The target is a pentapeptide repeat-containing protein from Bacteroidetes bacterium HGW-Bacteroidetes-6, or possibly one domain of it. Repeats of this kind typically coil into a stack, lining up side chains in rows across fairly flat faces. The binder is a nanobody (VHH).

Target sequence: MTTDFFSTITEAQNEGGSVNLSDKKFEDGSLENYQITDSYFERVEFFKMNFSAVAFVAVYFIDCQFIDCTFTDDCSFYKTEFHNCRLEKCRFNSGEFNKCEFYSIDFLINTCEKWSLDWSFFYSSDLRRNIFFDGSLKGTIFSECKMFGFKTERMSIDKDYLPKFDQIDMSEDGNSTDYGSSEEILSLICKID

Starting nanobody: EVQLVESGGGLVQAGGFLRLSCELRGSTLSLYRIAWFRQAPGKEREFVAGMNSYPILPEFVKGRFTISRDNAKSTVYLQMSSLKPEDTAIYFCARSTTGFRDLYVGEGDYWGRGTQVTVSS

Folding the sequences together gives this model.
């Protein structure tokens, strides 16, 4: 029996509206037109979930997984943190990770269209084989990341706020310490002259 | 009014151990992201460790350094082991209210005066 996500979070809300949830699995469900604020999710698994017009504000995901999920209709993550999480084979369409922080995550084989990563921070993370179309990377920092197959097309570029790439492994197997400069990585990933 | 006070630095032989303390005075520690930086003579400041919900440690210190927080004492600790001569530097702590990205690039709101760590061969 699939546990309903909406029912679970509304039952778990405290008096302030915050949700603390752990050790749950959600599959083949949806959530739409909803805001989750100041909340903690630990060891929660989302499989084939559909999120539409959902906002996560100051949310913490710890040891969580999002597999085959979709995020549409201006979904947003603002000042939200991901620690030791996996986001794999997800589809992000029209939305943002704004001022988000990603620590030791697997962000793999995702497709992002009209999706902004502005002012976000990716640290010690595996970002291989992601595809971005018509998105933005203003002021975003990638540090100690694996980025083979991280591909972009038609990205919005702001010369005053270029993304920064520090210690990026571009090898297919993820085991190289032969790092390119930020300018070389920027040229490769964002296809800038 | 708000101050970050580092302590615990000193002279130690290679392979040794030190524990640095960063005390936040004049405010509540749980409201801030805290990080340690170091600066060797003639070099840029570099990020050493950060404390948010989880410790954030770059590869060059993993397995050797740990970071922890005691909110009751308004203090963040940097425990350093297996010290090497290249760890010789002034160690600073810094805080930010705006996000860890800003702290990581050295744009913290407040900085301590630093504590010297010297590792002899």
């Amino acid at each position: 029996m699939t546990t309903d996500f909406f029912s679970t979070i509304t039952e778990a809300q405290n008096e302030g509206g915050s949700v603390n949830l752990s050790d749950k699995k959600f599959e083949d469900g949806s959530l739409e037109n909803y805001q989750i604020t100041d909340s903690y999710f630990e060891r929660v698994e989302f499989f084939k979930m559909n999120f539409s017009a959902v906002a996560f504000v100051a949310v913490y995901f710890i040891d969580c997984q999002f597999i085959d999920c979709t995020f549409t209709d201006d979904c947003s993550f603002y000042k939200t943190e991901f620690h030791n999480c996996r986001l794999e084979k997800c589809r992000f369409n029209s939305g943002e990770f704004n001022k988000c922080e990603f620590y030791s995550i697997d962000f793999l084989i995702n497709t992002c269209e009209k999706w902004s990563l502005d002012w976000s921070f990716f640290y010690s993370s595996d970002l291989r084989r992601n595809i971005f179309f018509d998105g933005s990377l203003k002021g975003t920092i990638f540090s100690e990341c694996k980025m083979f197959g991280f591909k972009t097309e038609r990205m919005s570029i702001d010369k005053d706020y270029l993304p920064k790439f520090d210690q990026i492994d571009m090898s297919e197997d993820g085991n190289s310490t032969d790092y390119g400069s930020s300018e070389e990585i920027l040229s490769l990933i964002c296809k800038i002259d | 009014e708000v101050q970050l006070v580092e302590s615990g630095g000193g002279l130690v032989q290679a392979g040794g151990f030190l524990r640095l303390s960063c005390e936040l005075r004049g405010s509540t520690l749980s409201l801030y992201r805290i990080a340690w930086f170091r600066q060797a003579p003639g070099k840029e400041r570099e990020f050493v460790a950060g404390m948010n919900s989880y410790p954030i440690l770059p590869e060059f210190v993993k397995g050797r350094f740990t970071i922890s927080r005691d909110n009751a004492k308004s203090t963040v600790y940097l425990q350093m082991s297996s010290l090497k001569p290249e760890d010789t530097a002034i160690y600073f702590c810094a805080r930010s209210t705006t996000g860890f990205r800003d702290l990581y690039v050295g744009e913290g709101d407040y900085w301590g005066r630093g504590t010297q760590v010297t590792v002899s061969s």

The site is a set of target strands and adjoining loops. The strands display His83, Tyr103, Phe121, Tyr123 and Ile141 alongside the acidic Glu81, Glu101 and Asp166, while the loops contribute Lys99, Trp119, Gly139, Glu144 and Gln167, among others. Numbering runs straight along each chain, so nanobody positions do not follow Kabat or IMGT.

None of these binders has been made or assayed; every structure and outcome is computed. Each mutant is compared with the working design, meaning the best one so far. At first that is the starting nanobody, which has no reliably modelled position on the target.

## Mutant 1: F100S

With F100S in CDR3, the mutant comes out about level in the prediction. Ser100 can be placed against the target: it hydrogen-bonds to target Tyr103, rests against Phe121 and reaches Glu101 through its backbone. There are no trustworthy Phe100 contacts to compare these with, and they bring no clear advantage, so Phe100 stays.

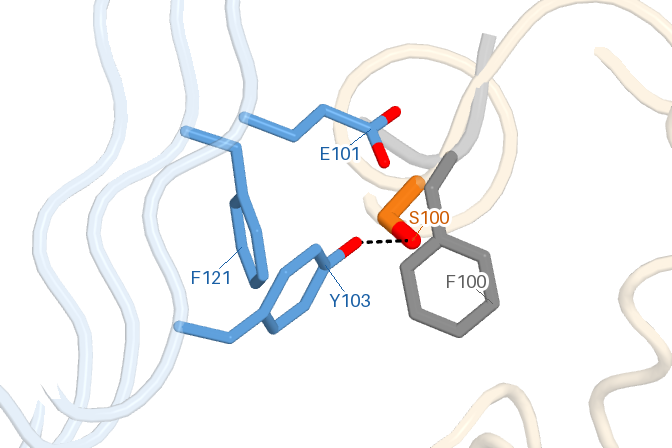
F100S near target Glu101, Tyr103 and Phe121, with the old side chain in gray, the new one in orange and target residues in blue. Each close-up shows one of several predicted models, with close polar atoms joined by dashes; the text counts only contacts that most of the models share.

## Mutant 2: R101G

R101G, also in CDR3, comes out behind in the prediction. Glycine removes a long, positively charged side chain and gives the backbone more freedom. Neither version settles into a dependable pose, so no particular lost contact can be blamed.

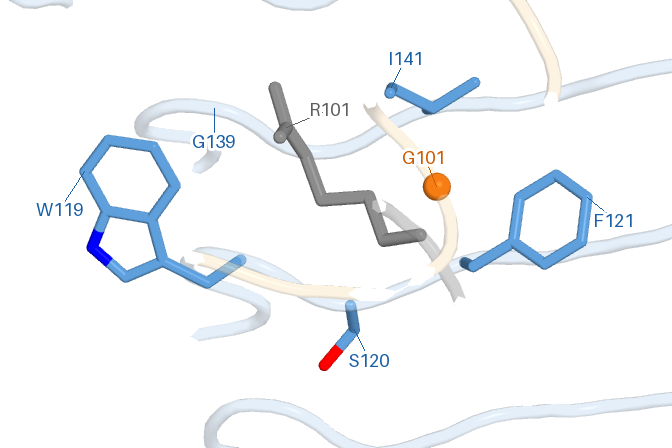
R101G with target Trp119, Phe121, Gly139 and Ile141.

## Mutant 3: I56E

The CDR2 replacement I56E puts the mutant behind in the prediction. A branched hydrocarbon becomes a carboxylate, which is costly to bury and could be unwelcome near an acidic surface. That is only an inference from chemistry, since the docking is uncertain before and after.

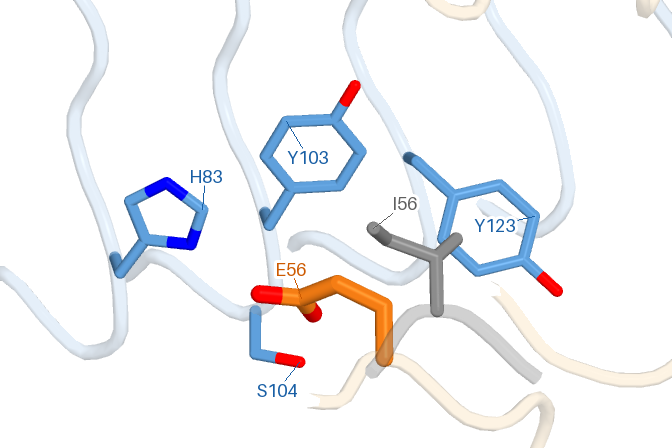
I56E with target His83, Tyr103, Ser104 and Tyr123.

## Mutant 4: Y104N

Y104N in CDR3 leaves the nanobody behind the working design in the prediction. Asparagine can still form hydrogen bonds, but it lacks tyrosine's reach and broad ring. The missing ring may matter, though neither model is secure enough to show how.

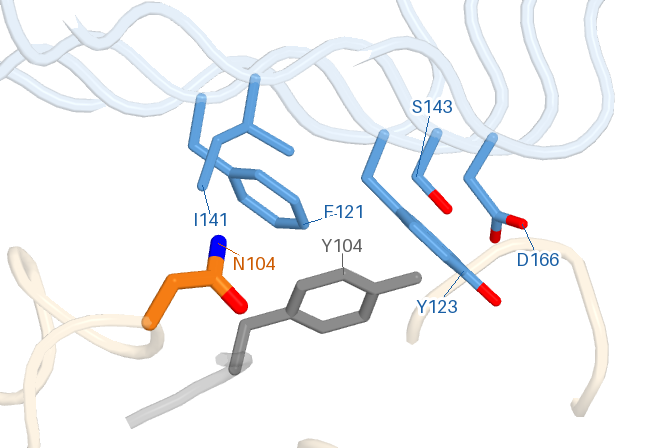
Y104N with target Phe121, Ile141, Ser143 and Asp166.

## Mutant 5: R33A

For R33A in CDR1, the prediction is essentially a tie. Cutting the side chain back to a methyl group removes both charge and bulk, and the nanobody's placement remains unresolved. This says little about what Arg33 might do in a well-defined interface, and it is kept.

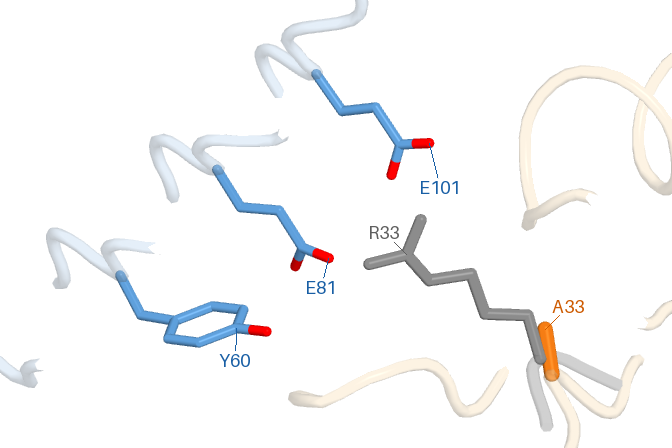
R33A with target Tyr60, Glu81 and Glu101.

## Mutant 6: R101W

The R101W mutant comes out behind in the prediction. Tryptophan offers a large, rigid aromatic surface in place of a flexible cation, but the complex is still poorly defined. Contacts cannot explain the result; on this background, neither the smallest nor the largest side chain improves on arginine.

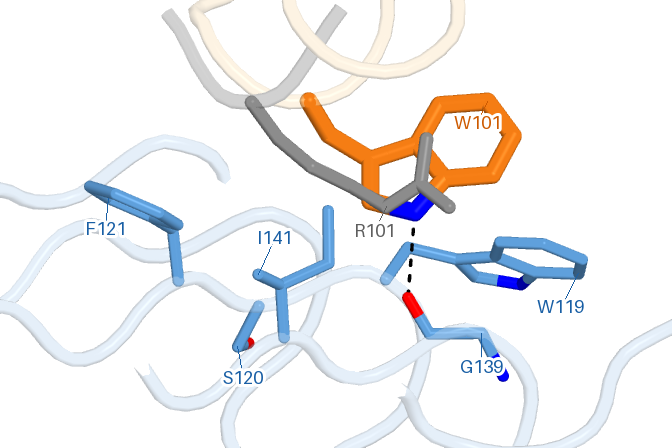
R101W with target Trp119, Ser120, Phe121 and Ile141.

## Mutant 7: P55T

P55T in CDR2 comes out ahead in the prediction. The nanobody now has a pose that can be interpreted, although Thr55 itself makes no consistent contact with the target. The benefit is therefore probably indirect: replacing proline frees a constrained backbone angle and restores an amide NH, which may let the loop take a more suitable shape. Thr55 joins the working design.

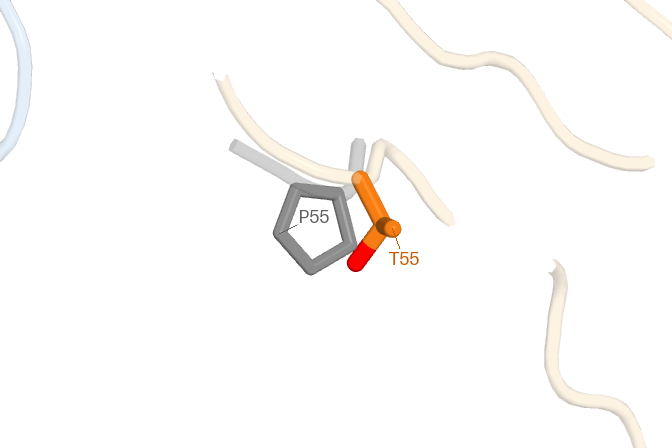
P55T, with no target residue close enough to be drawn.

## Mutant 8: Y104S

Y104S falls far behind in the prediction. In the working design, binder Tyr104 lies against target Phe121 and Ile141 and hydrogen-bonds to Ser143. With serine there, the pose is no longer reliable. Serine keeps a hydroxyl but on a very short stalk, so this result and the asparagine one both suggest that the position needs a ring to cover that hydrophobic patch.

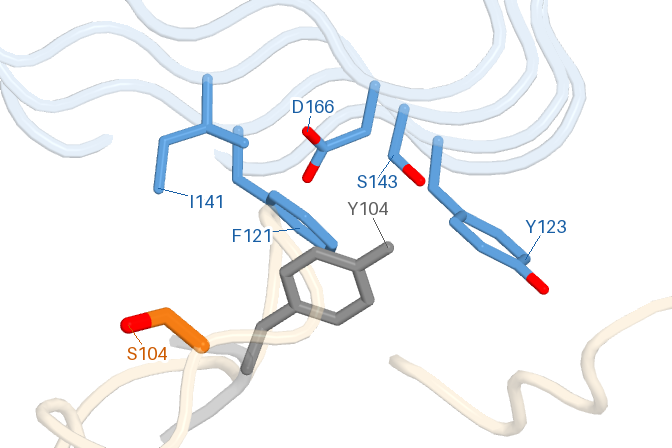
Y104S laid onto the earlier design's pose, with target Phe121, Ile141, Ser143 and Asp166.

## Mutant 9: T98S

The CDR3 replacement T98S comes out neither ahead nor behind in the prediction. Threonine only grazes target Lys79, and serine does the same. The methyl group that distinguishes them seems to do little at this edge of the interface, and Thr98 stays.

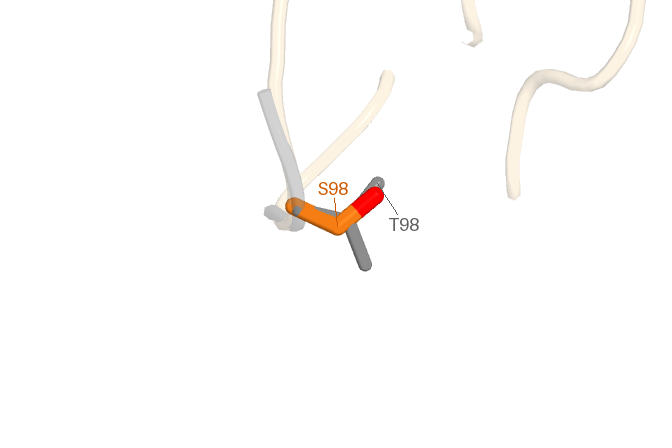
T98S, with no target residue near enough to appear.

## Mutant 10: E59H

E59H in CDR2 moves the mutant ahead in the prediction. Binder Glu59 sits close to target Glu144, putting negative charge next to negative charge. Histidine removes that pairing and forms a hydrogen bond to target Asp166.

Relief of repulsion is a plausible reason for the gain, perhaps helped by the new bond. Elsewhere, binder Ile56 loses its contact with target Tyr123, but the balance is still favorable. The working design now carries P55T and E59H.

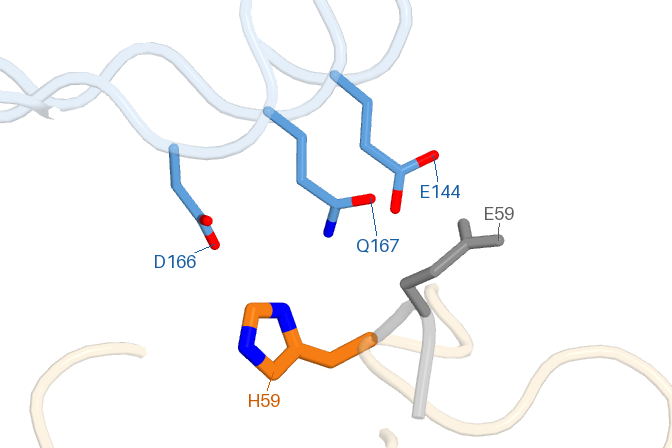
E59H with target Glu144, Asp166 and Gln167, the old binder laid onto the new pose.

## Mutant 11: R101Y

With R101Y, the mutant comes out far ahead in the prediction. Binder Arg101 lies along target Trp119, Phe121 and Ile141 and hydrogen-bonds to the backbone of Gly139. Tyrosine keeps a bond to that backbone and fits against Trp119, Ser120, Gly139 and Ile141, while its own backbone bonds to target Glu101.

The pose shifts as well. Over in CDR2, binder Tyr54 gains a hydrogen bond to target His83 and settles against Tyr103 and Tyr123, while binder Tyr104 gives up its hydrogen bonds to target Ser143 and Asp166.

A ring with a polar tip seems well matched to a largely nonpolar spot with an accessible backbone group, though some of the gain may come from the reseating. Aromatic character alone may not be enough, given the tryptophan result, but that was on a different background. Tyr101 is carried forward.

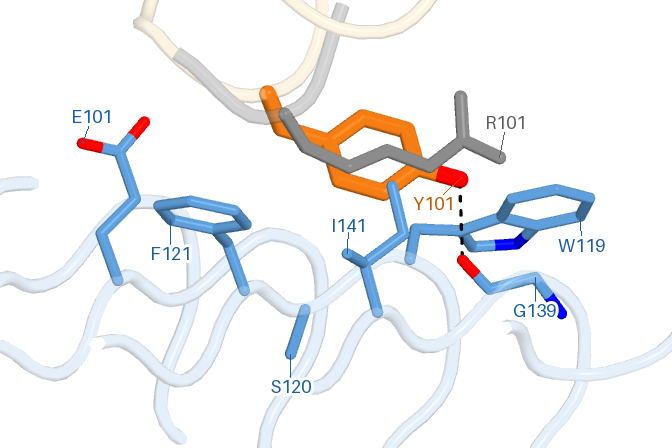
R101Y with target Glu101, Trp119, Ser120, Gly139 and Ile141.

## Mutant 12: N52R

N52R in CDR2 comes out far behind in the prediction. Binder Asn52 both touches and hydrogen-bonds to target Tyr103, whereas the arginine mutant cannot be placed with confidence. A positive charge might look attractive on a face with several acids, but this spot probably has room only for a short polar side chain.

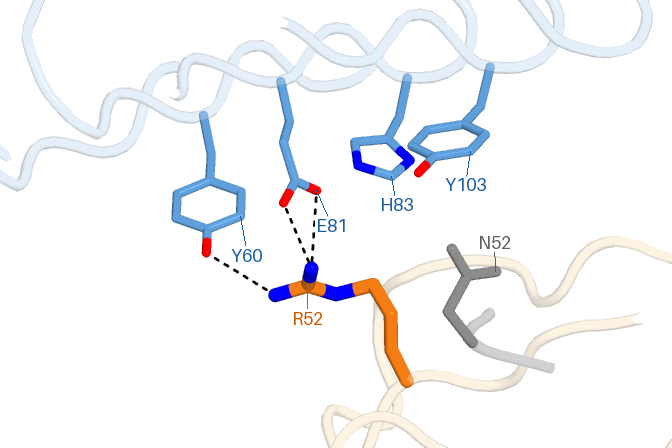
N52R with target Tyr60, Glu81, His83 and Tyr103.

## Mutant 13: T28N

Making T28N in CDR1 leaves the prediction about where it was. Neither threonine nor asparagine has a lasting contact with the target, so one small polar residue apparently serves as well as the other. The working design keeps Thr28.

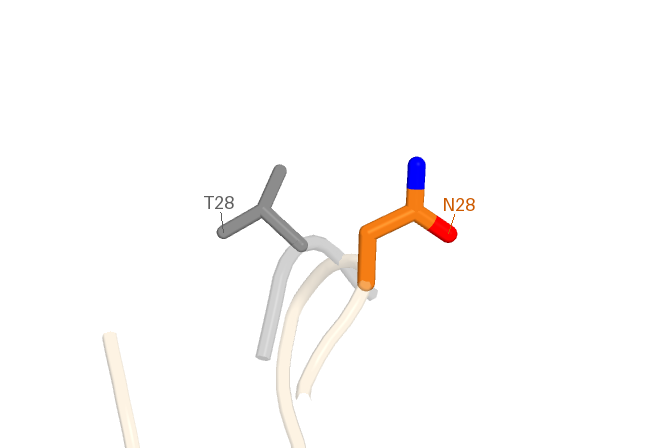
T28N, with no target residue within drawing range.

## Mutant 14: V105M

The prediction puts V105M, in CDR3, far behind. Valine just brushes target Ile141, and the longer methionine makes fuller contact with it. However, binder Tyr54 loses its hydrogen bond to target His83, and binder Asp102 loses its salt bridge to target Lys99. The extra length may disturb how the loops sit, so that a local gain in packing costs more valuable polar contacts elsewhere.

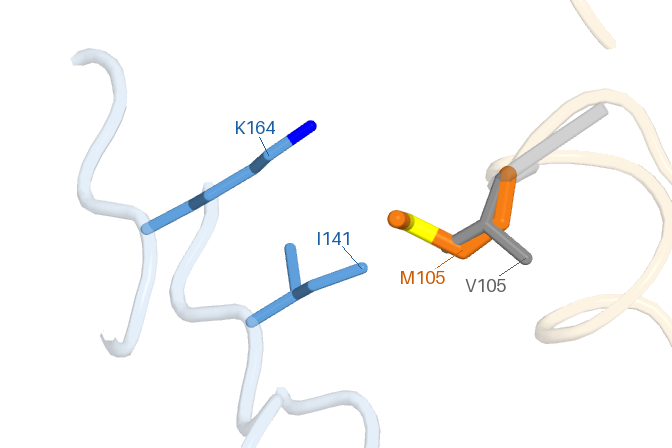
V105M with target Ile141 and Lys164.

## Mutant 15: T55M

T55M drops the mutant well behind in the prediction, by a large margin. In the current working design, the backbone of binder Thr55 hydrogen-bonds to target Tyr123. Methionine instead leans on target His83, and the pose moves.

Binder Tyr54 loses its hold on target His83 and Tyr103 and ends up against Tyr60. Binder His59 and Phe60 pick up contacts with target Tyr123, but these do not compensate. The likely problem is that methionine competes for the space Tyr54 uses. Taken with the proline result, this suggests that position 55 suits a small residue with an unconstrained backbone.

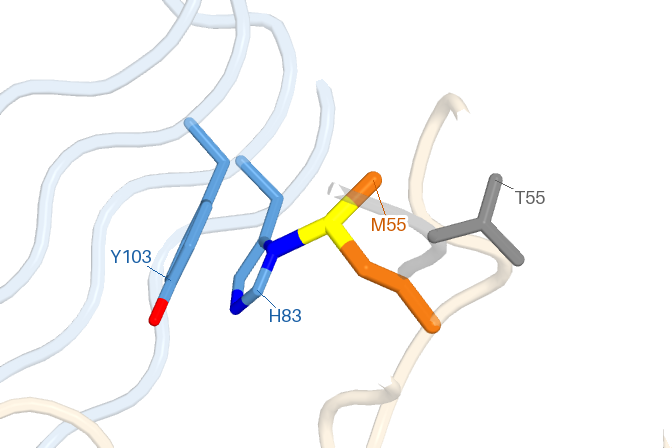
T55M with target His83 and Tyr103, the old binder laid onto the new pose.

## Mutant 16: P58H

Another CDR2 replacement, P58H, comes out far behind in the prediction. Pro58 has only glancing contact with target Asp166 and Gln167. His58 makes a backbone hydrogen bond to target Tyr123 in a shifted pose, where binder Asn52 also gains a bond to target Glu81.

Once again, binder Tyr54 is pulled off target His83 and Tyr103. Pro58 may matter mainly for holding the loop's shape, so the benefit of removing proline at 55 does not extend to this position.

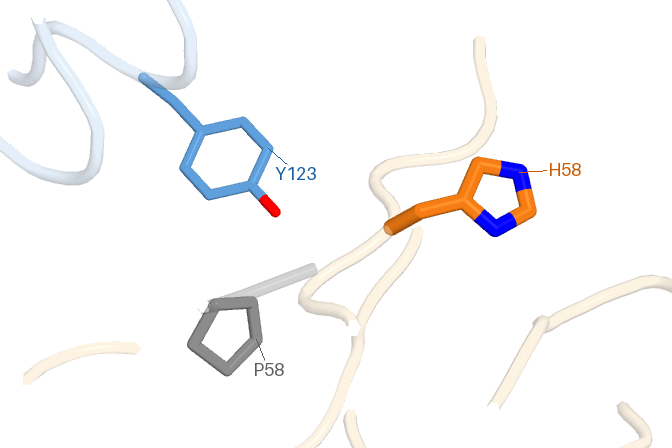
P58H with target Tyr123, the old binder laid onto the new pose.

## Mutant 17: R33K

R33K comes out behind in the prediction. Both side chains are positive, and both make only marginal contact with target Glu81, so the contacts do not explain the difference. Alanine was tolerated here on the starting background, which also argues against a general requirement for arginine. Arg33 is retained.

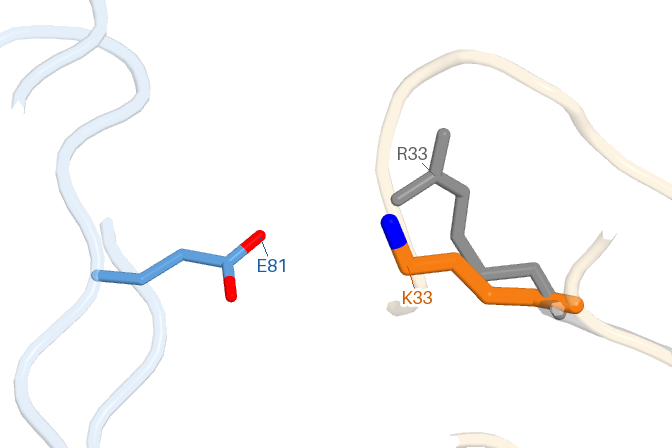
R33K with target Glu81.

## The resulting design

The best design overall combines P55T, E59H and R101Y. It comes out far ahead of the starting nanobody in the prediction, and its interface is modelled with confidence.

Final nanobody: EVQLVESGGGLVQAGGFLRLSCELRGSTLSLYRIAWFRQAPGKEREFVAGMNSYTILPHFVKGRFTISRDNAKSTVYLQMSSLKPEDTAIYFCARSTTGFYDLYVGEGDYWGRGTQVTVSS

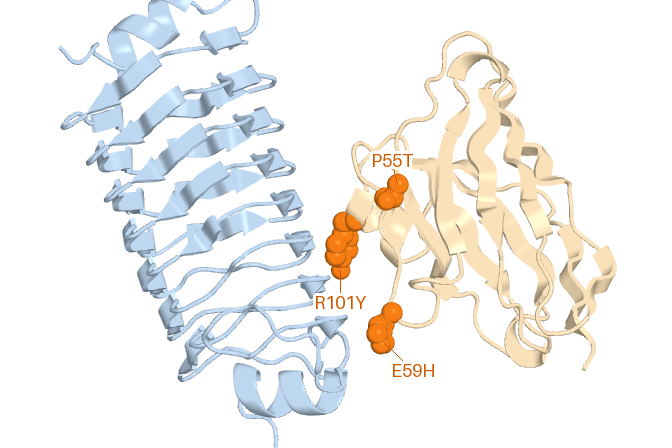
The whole final complex, with the target in pale blue, the binder in pale orange and side chains that differ from the start as orange spheres.

## What this target wants

The predictions favor aromatic side chains spread over the target's aromatic and hydrophobic face. In CDR3, binder Tyr101 fits by target Trp119 and Ile141 and bonds to the backbone of Gly139, while binder Tyr104 covers Phe121 and Ile141. Binder Phe100 also meets target Phe121, although serine was tolerated there at the start. The backbones of binder residues 100 and 101 bond to target Glu101, and binder Asp102 pairs with target Lys99.

In CDR2, the models favor keeping Tyr54 seated among target His83, Tyr103 and Tyr123. Around it, they prefer a short polar Asn52, a small Thr55, proline at 58 and a hydrophobic Ile56, which in the final model touches target Phe121 and Tyr123.

At the acidic edge, they favor histidine over glutamate at binder position 59. In the final model, its backbone bonds to target Asp166, and it rests against Gln167 and Tyr179. Binder Leu57 and framework Lys62 both hydrogen-bond to target Gln167, and Lys62 forms a salt bridge with Glu144.

The predictions disfavor acids at binder positions 56 and 59, small polar residues at 104, glycine or tryptophan at 101, lysine at 33, and longer side chains at 52, 55 and 105. Conservative swaps at 28 and 98 change little. Above all, a new contact is not expected to pay off if it dislodges binder Tyr54 from target His83.